The starting design is a 120-residue nanobody (VHH) that sits against a largely helical face of a DUF6455 family protein from Sulfitobacter sediminilitoris.

Target sequence: MGPSMSEDWIRRFDERMALWRSMRSVTGAELAYGRHSKDVQEDIRKGIITCHECSATRACRLWLADAAQGTPPPFFCPNRERFIRLSEMASVH

Starting design: QVQLQESGGGLVQAGGSLRLSCAASGSDFFIIKTDWDRQAPGKQRELVATITSSGSTKYADSVKGRFTISRDNAKNTVYLQMNSLKPEDTAVYYCNALVVDYSGTRENYWGQGTQVTVSS

All structures described here, and all gains, losses and unchanged outcomes, are computed rather than measured. Numbering runs sequentially along each chain and follows no antibody scheme.

In the binder's CDR1, Phe30 lies against target Gln41, Ile44, Arg45 and Ile48, while binder Ile32 and Lys33 meet target Trp9. In CDR3, Leu98 and Val100 cover target Trp9 and Phe13, respectively, and binder Arg106 forms a salt bridge with target Asp14. The backbone of binder Tyr102 and Ser103 hydrogen bonds to target Trp20, Arg21 and Arg24. Each step makes substitutions in the binder, beginning from the best design so far.

## Step 1: Positions 54, 58 and 100

Ser54Lys, Lys58Trp and Val100Tyr together are predicted to weaken binding greatly. In CDR2, Lys54 reaches target His52 and Glu53, and binder Trp58 meets the target's N-terminus. Binder Tyr100 adds a hydrogen bond to target Asp14. However, the pose shifts, and binder Lys33 and Leu98 lose target Trp9, which may outweigh the additions. The starting design stays.

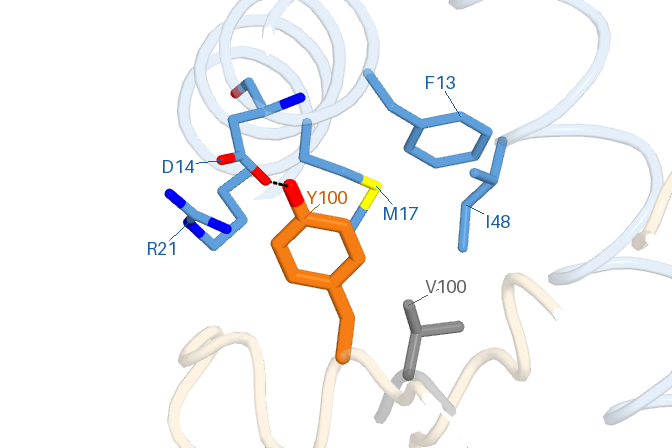
Val100Tyr near target Phe13, Asp14 and Met17, with the old side chain gray, the new one orange and target residues blue. Throughout, dashed lines are the polar contacts of just the one model drawn; only those that persist from model to model count as bonds in the text.

## Step 2: Position 102

Tyr102Leu leaves predicted affinity about the same and is not kept. Leucine retains target Ile44 and the backbone hydrogen bond to target Trp20, but gives up target Arg24, Tyr33 and His36. A nonaromatic hydrophobic side chain apparently serves here too.

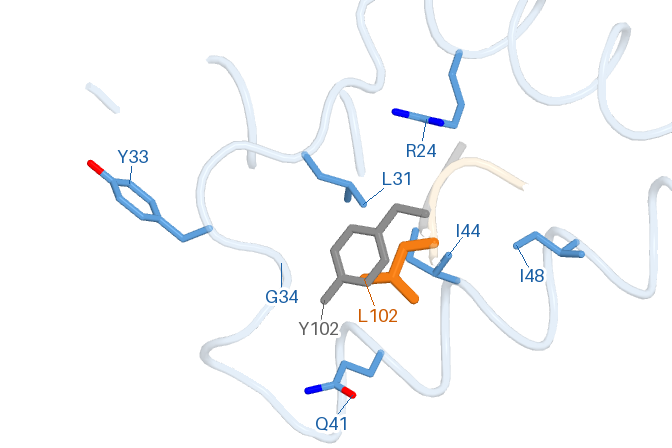
Tyr102Leu with target Arg24, Tyr33 and Ile44.

## Step 3: Positions 33, 98 and 105

The combination of Lys33Arg, Leu98Val and Thr105Trp is expected to enhance affinity. Binder Arg33 and Val98 both keep target Trp9, and the valine also reaches target Ile10. Where threonine only grazed target Arg21, binder Trp105 now rests against it. An indole ring suits arginine's flat, charged group, although no single substitution can take the credit. All three carry forward.

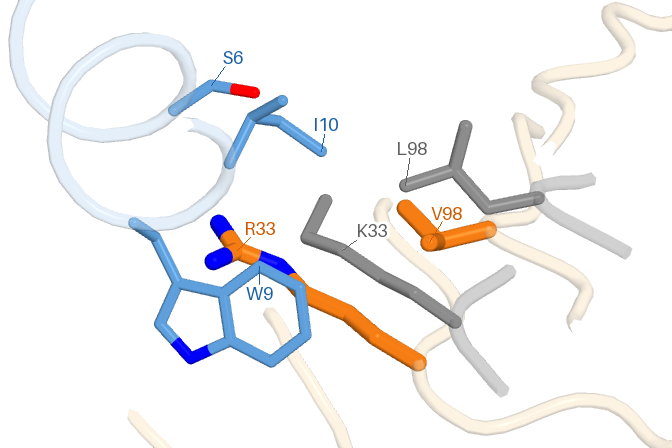
Lys33Arg and Leu98Val with target Ser6, Trp9 and Ile10.

## Step 4: Positions 30, 33 and 106

Phe30Tyr, Arg33Ser and Arg106His are expected to reduce affinity sharply and are dropped. The binder cannot be placed reliably, so its new contacts are unknown. Shortening both arginines plausibly costs the packing against target Trp9 and the salt bridge to target Asp14.

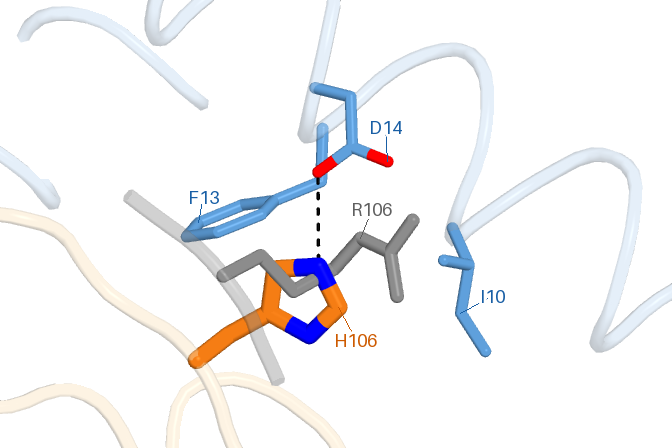
Arg106His with target Ile10, Phe13 and Asp14.

## Step 5: Positions 30 and 100

With Phe30Tyr and Val100Tyr, binding is predicted to weaken greatly, and again no dependable arrangement emerges. Both put a hydroxyl-bearing ring where a nonpolar side chain sat, so crowding or poor burial of polar groups is possible. Neither is kept.

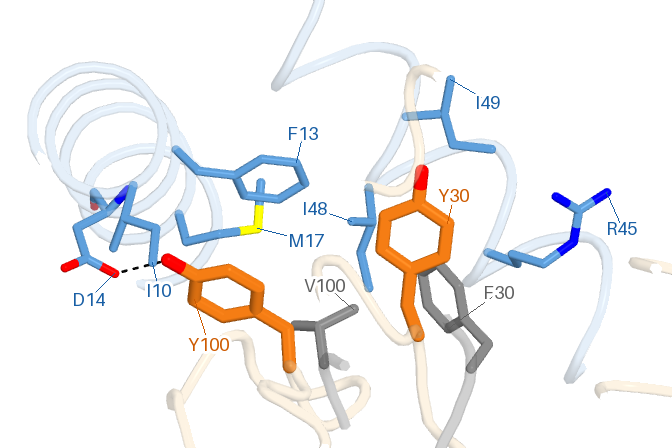
Val100Tyr and Phe30Tyr with target Phe13, Asp14, Arg45 and Ile48.

## Step 6: Position 103

Ser103Glu is predicted to strengthen binding. The serine's backbone hydrogen bonded to target Trp20 and Arg24. The glutamate instead lies along target Arg21 and bonds to it through the backbone, while the backbone of binder Tyr102 takes over the former partners. Negative charge probably suits this arginine-rich patch, even without a modelled salt bridge. This becomes the best design so far.

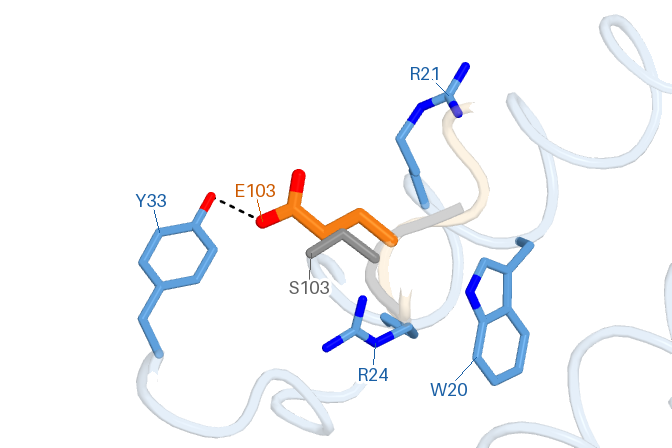
Ser103Glu with target Trp20, Arg21 and Arg24.

## Step 7: Positions 29 and 101

Phe29Leu with Asp101Pro is expected to reduce affinity by a wide margin. Binder Leu29 gains a backbone hydrogen bond to target Arg45, but binder Tyr102 loses its bond to target Trp20. Binder Glu103 leaves target Arg21 for a salt bridge with target Arg24. Proline makes no lasting contact itself and may distort CDR3. The pair is set aside.

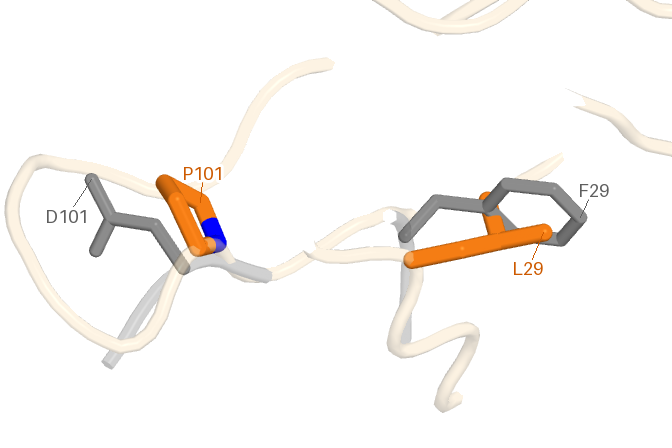
Phe29Leu and Asp101Pro, with no target residue near enough to draw.

## Step 8: Position 30

On its own, Phe30Tyr is predicted to weaken binding and is not retained. The tyrosine hydrogen bonds to the backbone of target Gln41 and trades target Ile49 for Ile44 and Ile48. Meanwhile binder Tyr102 loses target Arg24, His36 and Gln41. Satisfying the added hydroxyl seems to come at CDR3's expense.

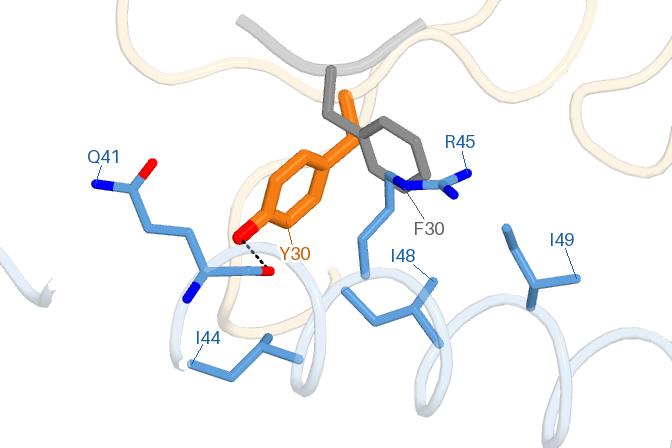
Phe30Tyr with target Gln41, Ile44, Arg45, Ile48 and Ile49.

## Step 9: Positions 98 and 105

Val98Ile and Trp105Pro bring a large drop in expected affinity and are discarded. No trustworthy placement is available to explain it. Proline removes the ring that covered target Arg21 and restricts the backbone, but its effect cannot be separated from the isoleucine's.

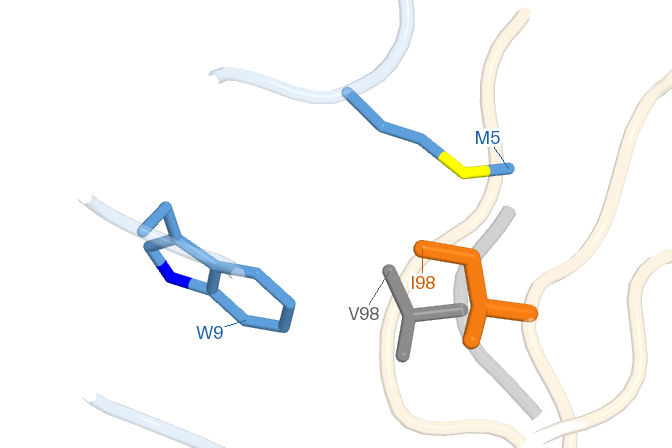
Val98Ile with target Met5 and Trp9.

## Step 10: Positions 98 and 105 again

Val98Leu with Trp105Ser is predicted to weaken binding. Leucine meets target Trp9 as valine did, whereas serine scarcely reaches target Arg21. The lost tryptophan packing is therefore the likelier cause, though it is not isolated. Binder Val98 and Trp105 stay.

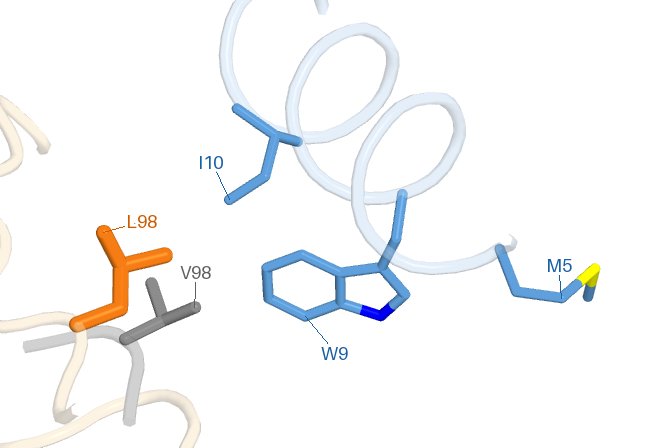
Val98Leu with target Met5, Trp9 and Ile10.

## Step 11: Position 103

After Glu103Asp, expected affinity is essentially unchanged. Aspartate keeps the packing and backbone hydrogen bond with target Arg21 and adds a salt bridge to target Arg24. Either acid seems to suit the patch, and the extra bridge brings no evident benefit. Glutamate remains.

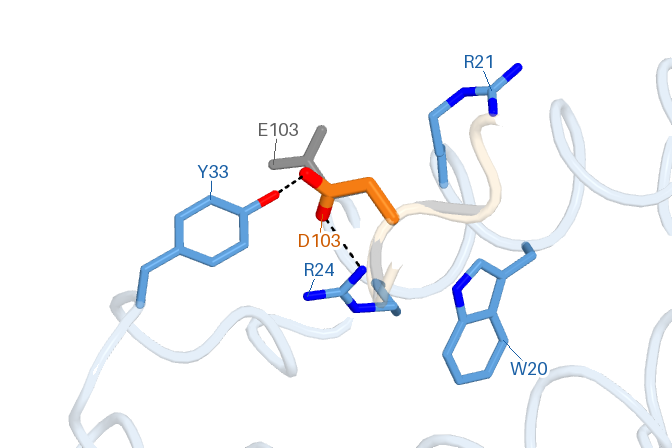
Glu103Asp with target Trp20, Arg21 and Arg24.

## Step 12: Position 101

Asp101Ile alone is predicted to weaken binding severely. The aspartate only brushes target Ile48, and isoleucine finds no stable partner. Yet neighbouring binder Tyr102 loses its backbone hydrogen bonds to target Trp20 and Arg24 and its contact with target Gln41. Together with step 7, this suggests that the aspartate, which is retained, holds the loop in shape.

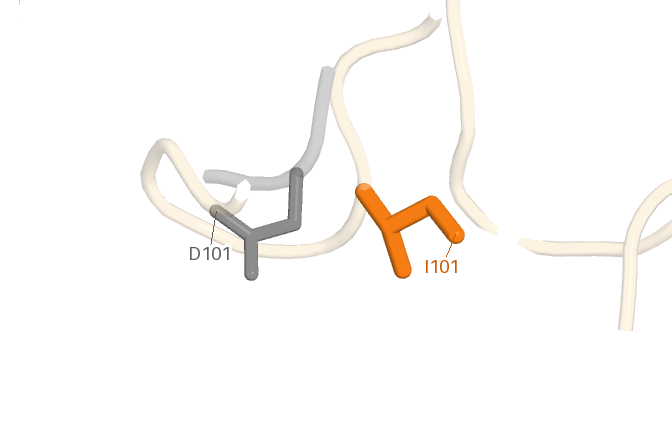
Asp101Ile, with no target residue close enough to show.

## Step 13: Positions 33, 103 and 105

Arg33Lys, Glu103Ser and Trp105Asp are expected to reduce affinity greatly. Binder Lys33 loses target Met5, and both CDR3 positions stop packing against target Arg21, although binder Asp105 forms a salt bridge with it. Charge pairing apparently cannot replace the lost surface contact. None is kept.

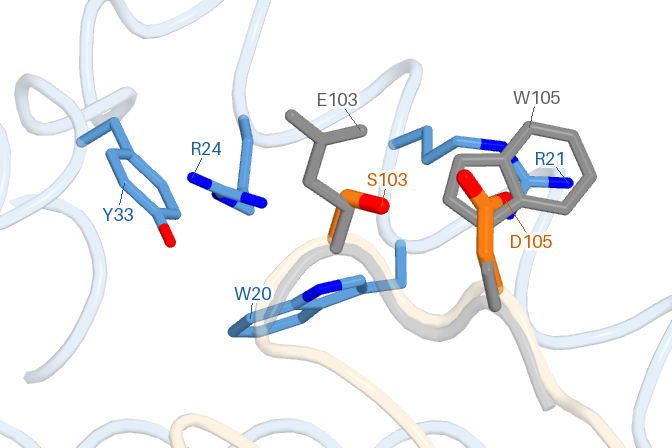
Glu103Ser and Trp105Asp with target Trp20, Arg21 and Arg24.

## Step 14: Positions 28 and 33

Pairing Asp28Trp with Arg33Tyr is predicted to weaken binding, so both are dropped. Binder position 28 hardly engages the target before or after. The new tyrosine keeps target Met5 and Trp9 and adds a hydrogen bond to the backbone of target Ser4. These contacts do not explain the loss.

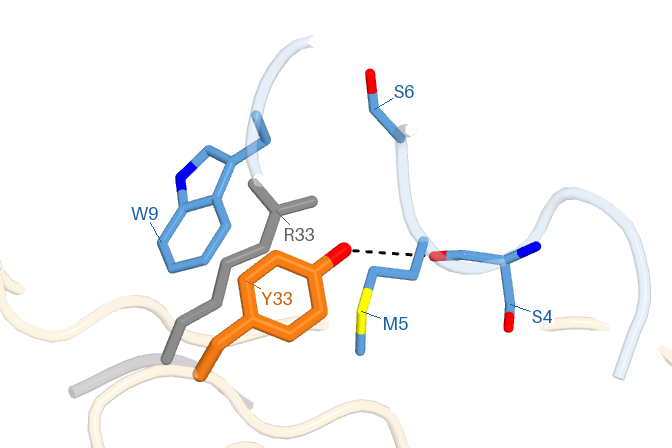
Arg33Tyr with target Ser4, Met5 and Trp9.

## Step 15: Positions 32 and 103

Ile32Trp and Glu103Asp are expected to reduce affinity. Where isoleucine touched target Phe13, tryptophan also spreads over target Trp9, Ile48, Ile49 and His52. The pose shifts, separating binder Arg33 from target Trp9 and binder Ser54 from target Glu53. Since Glu103Asp alone was neutral, the bulky ring is the probable cause. Neither carries forward.

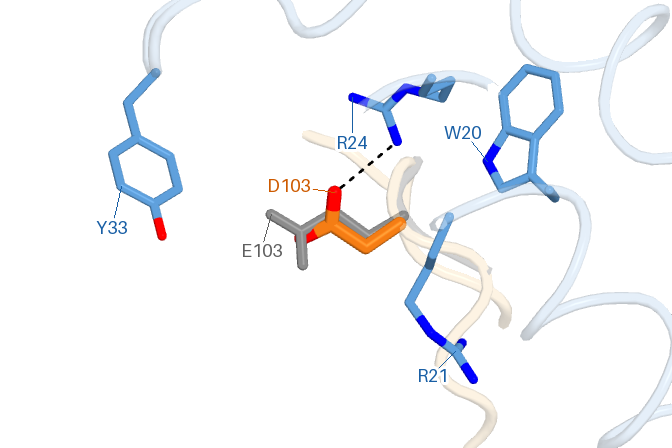
Glu103Asp with target Trp20, Arg21, Arg24 and Tyr33.

## Step 16: Positions 33, 35 and 102

With Arg33Lys, Asp35Trp and Tyr102Phe, weaker binding is predicted. Binder Trp35 touches target Met5 as the aspartate did, but binder Lys33 no longer does. Binder Phe102 loses target His36, and binder Glu103 loses its backbone bond to target Arg21. Several small losses may add up, and the set is not kept.

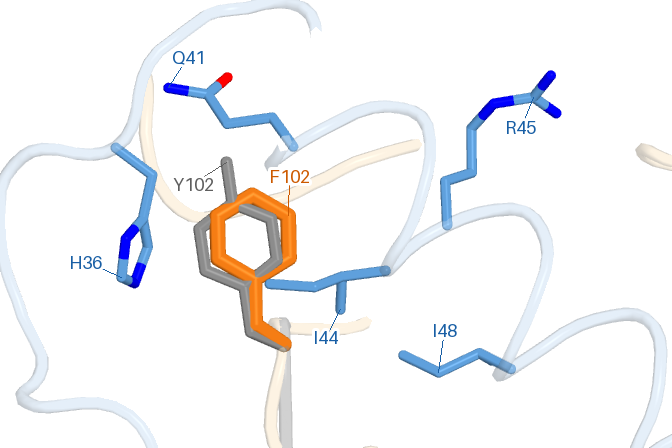
Tyr102Phe with target His36, Gln41 and Ile44.

## Step 17: Positions 96 and 108

Asn96Ser and Asn108Ile are expected to enhance affinity. Binder position 96 stays at the fringe of target Met5. At 108, an asparagine that hardly reached target Ile10 gives way to an isoleucine nestled against target Met5 and Ile10. This hydrophobic match plausibly explains the gain, although it is not tested alone and binder Arg106 gives up some packing. Both join the best design so far.

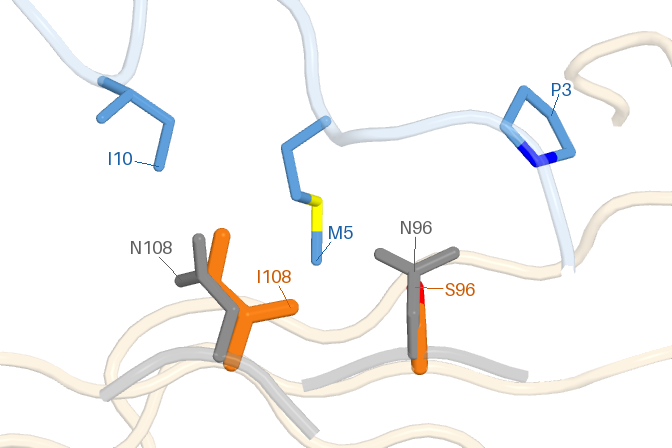
Asn108Ile and Asn96Ser with target Pro3, Met5 and Ile10.

## Step 18: Position 102

Tyr102Lys is predicted to weaken binding. Lysine preserves the backbone hydrogen bonds and contact with target Ile44, but loses target His36 and Gln41, including a hydrogen bond to the latter. Because leucine was tolerated in an earlier design, placing a charge by this partly nonpolar surface may matter more than losing the ring. Tyrosine stays.

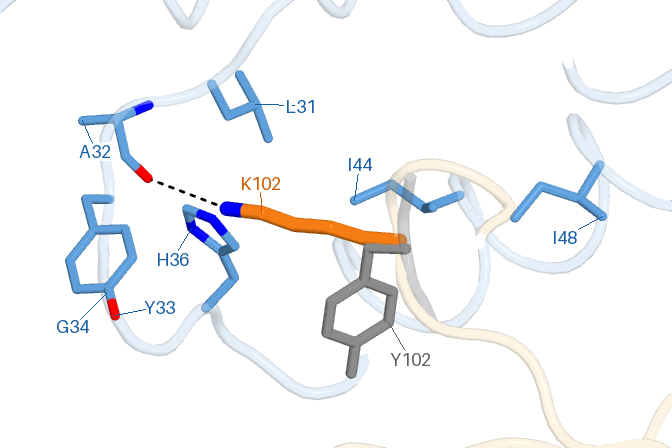
Tyr102Lys with target Tyr33, His36 and Ile44.

## What the predictions favor

The overall best design comes from step 17 and is predicted to bind far more strongly than the start. It carries Lys33Arg, Asn96Ser, Leu98Val, Ser103Glu, Thr105Trp and Asn108Ile.

Final design: QVQLQESGGGLVQAGGSLRLSCAASGSDFFIIRTDWDRQAPGKQRELVATITSSGSTKYADSVKGRFTISRDNAKNTVYLQMNSLKPEDTAVYYCSAVVVDYEGWREIYWGQGTQVTVSS

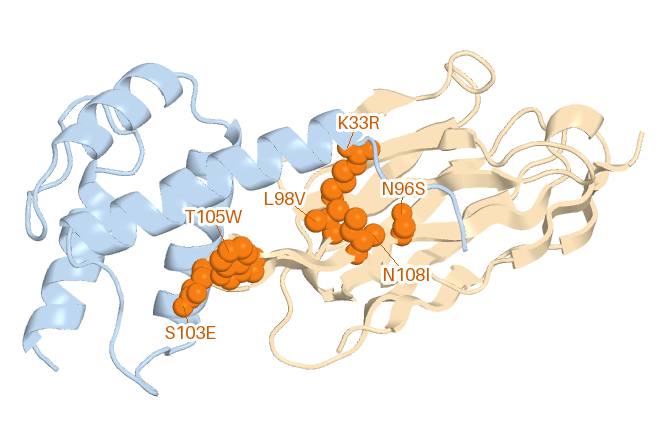
The final complex, with the target pale blue, the binder pale orange and side chains that differ from the start as orange spheres.

The predictions favor compact hydrophobic side chains at binder positions 32, 98, 100 and 108, covering target Met5, Trp9, Ile10 and Phe13, with binder Arg33 alongside. They prefer phenylalanine at binder position 30, against target Arg45, Ile48 and Ile49.

Around target Trp20, Arg21 and Arg24, they favor a CDR3 that keeps its backbone hydrogen bonds, with aspartate at 101, tyrosine or a hydrophobic residue such as leucine at 102, an acid at 103 and tryptophan at 105. Binder Arg106 supplies the salt bridge to target Asp14.

They disfavor a hydroxyl on the ring at binder position 30, lysine at 102 and replacement of Asp101. Large rings at 32 or 100 and removal of Trp105 also fare poorly, though only tested in combinations. Added contacts tend to go unrewarded when they shift the pose or loosen the CDR3 backbone's hold on the target.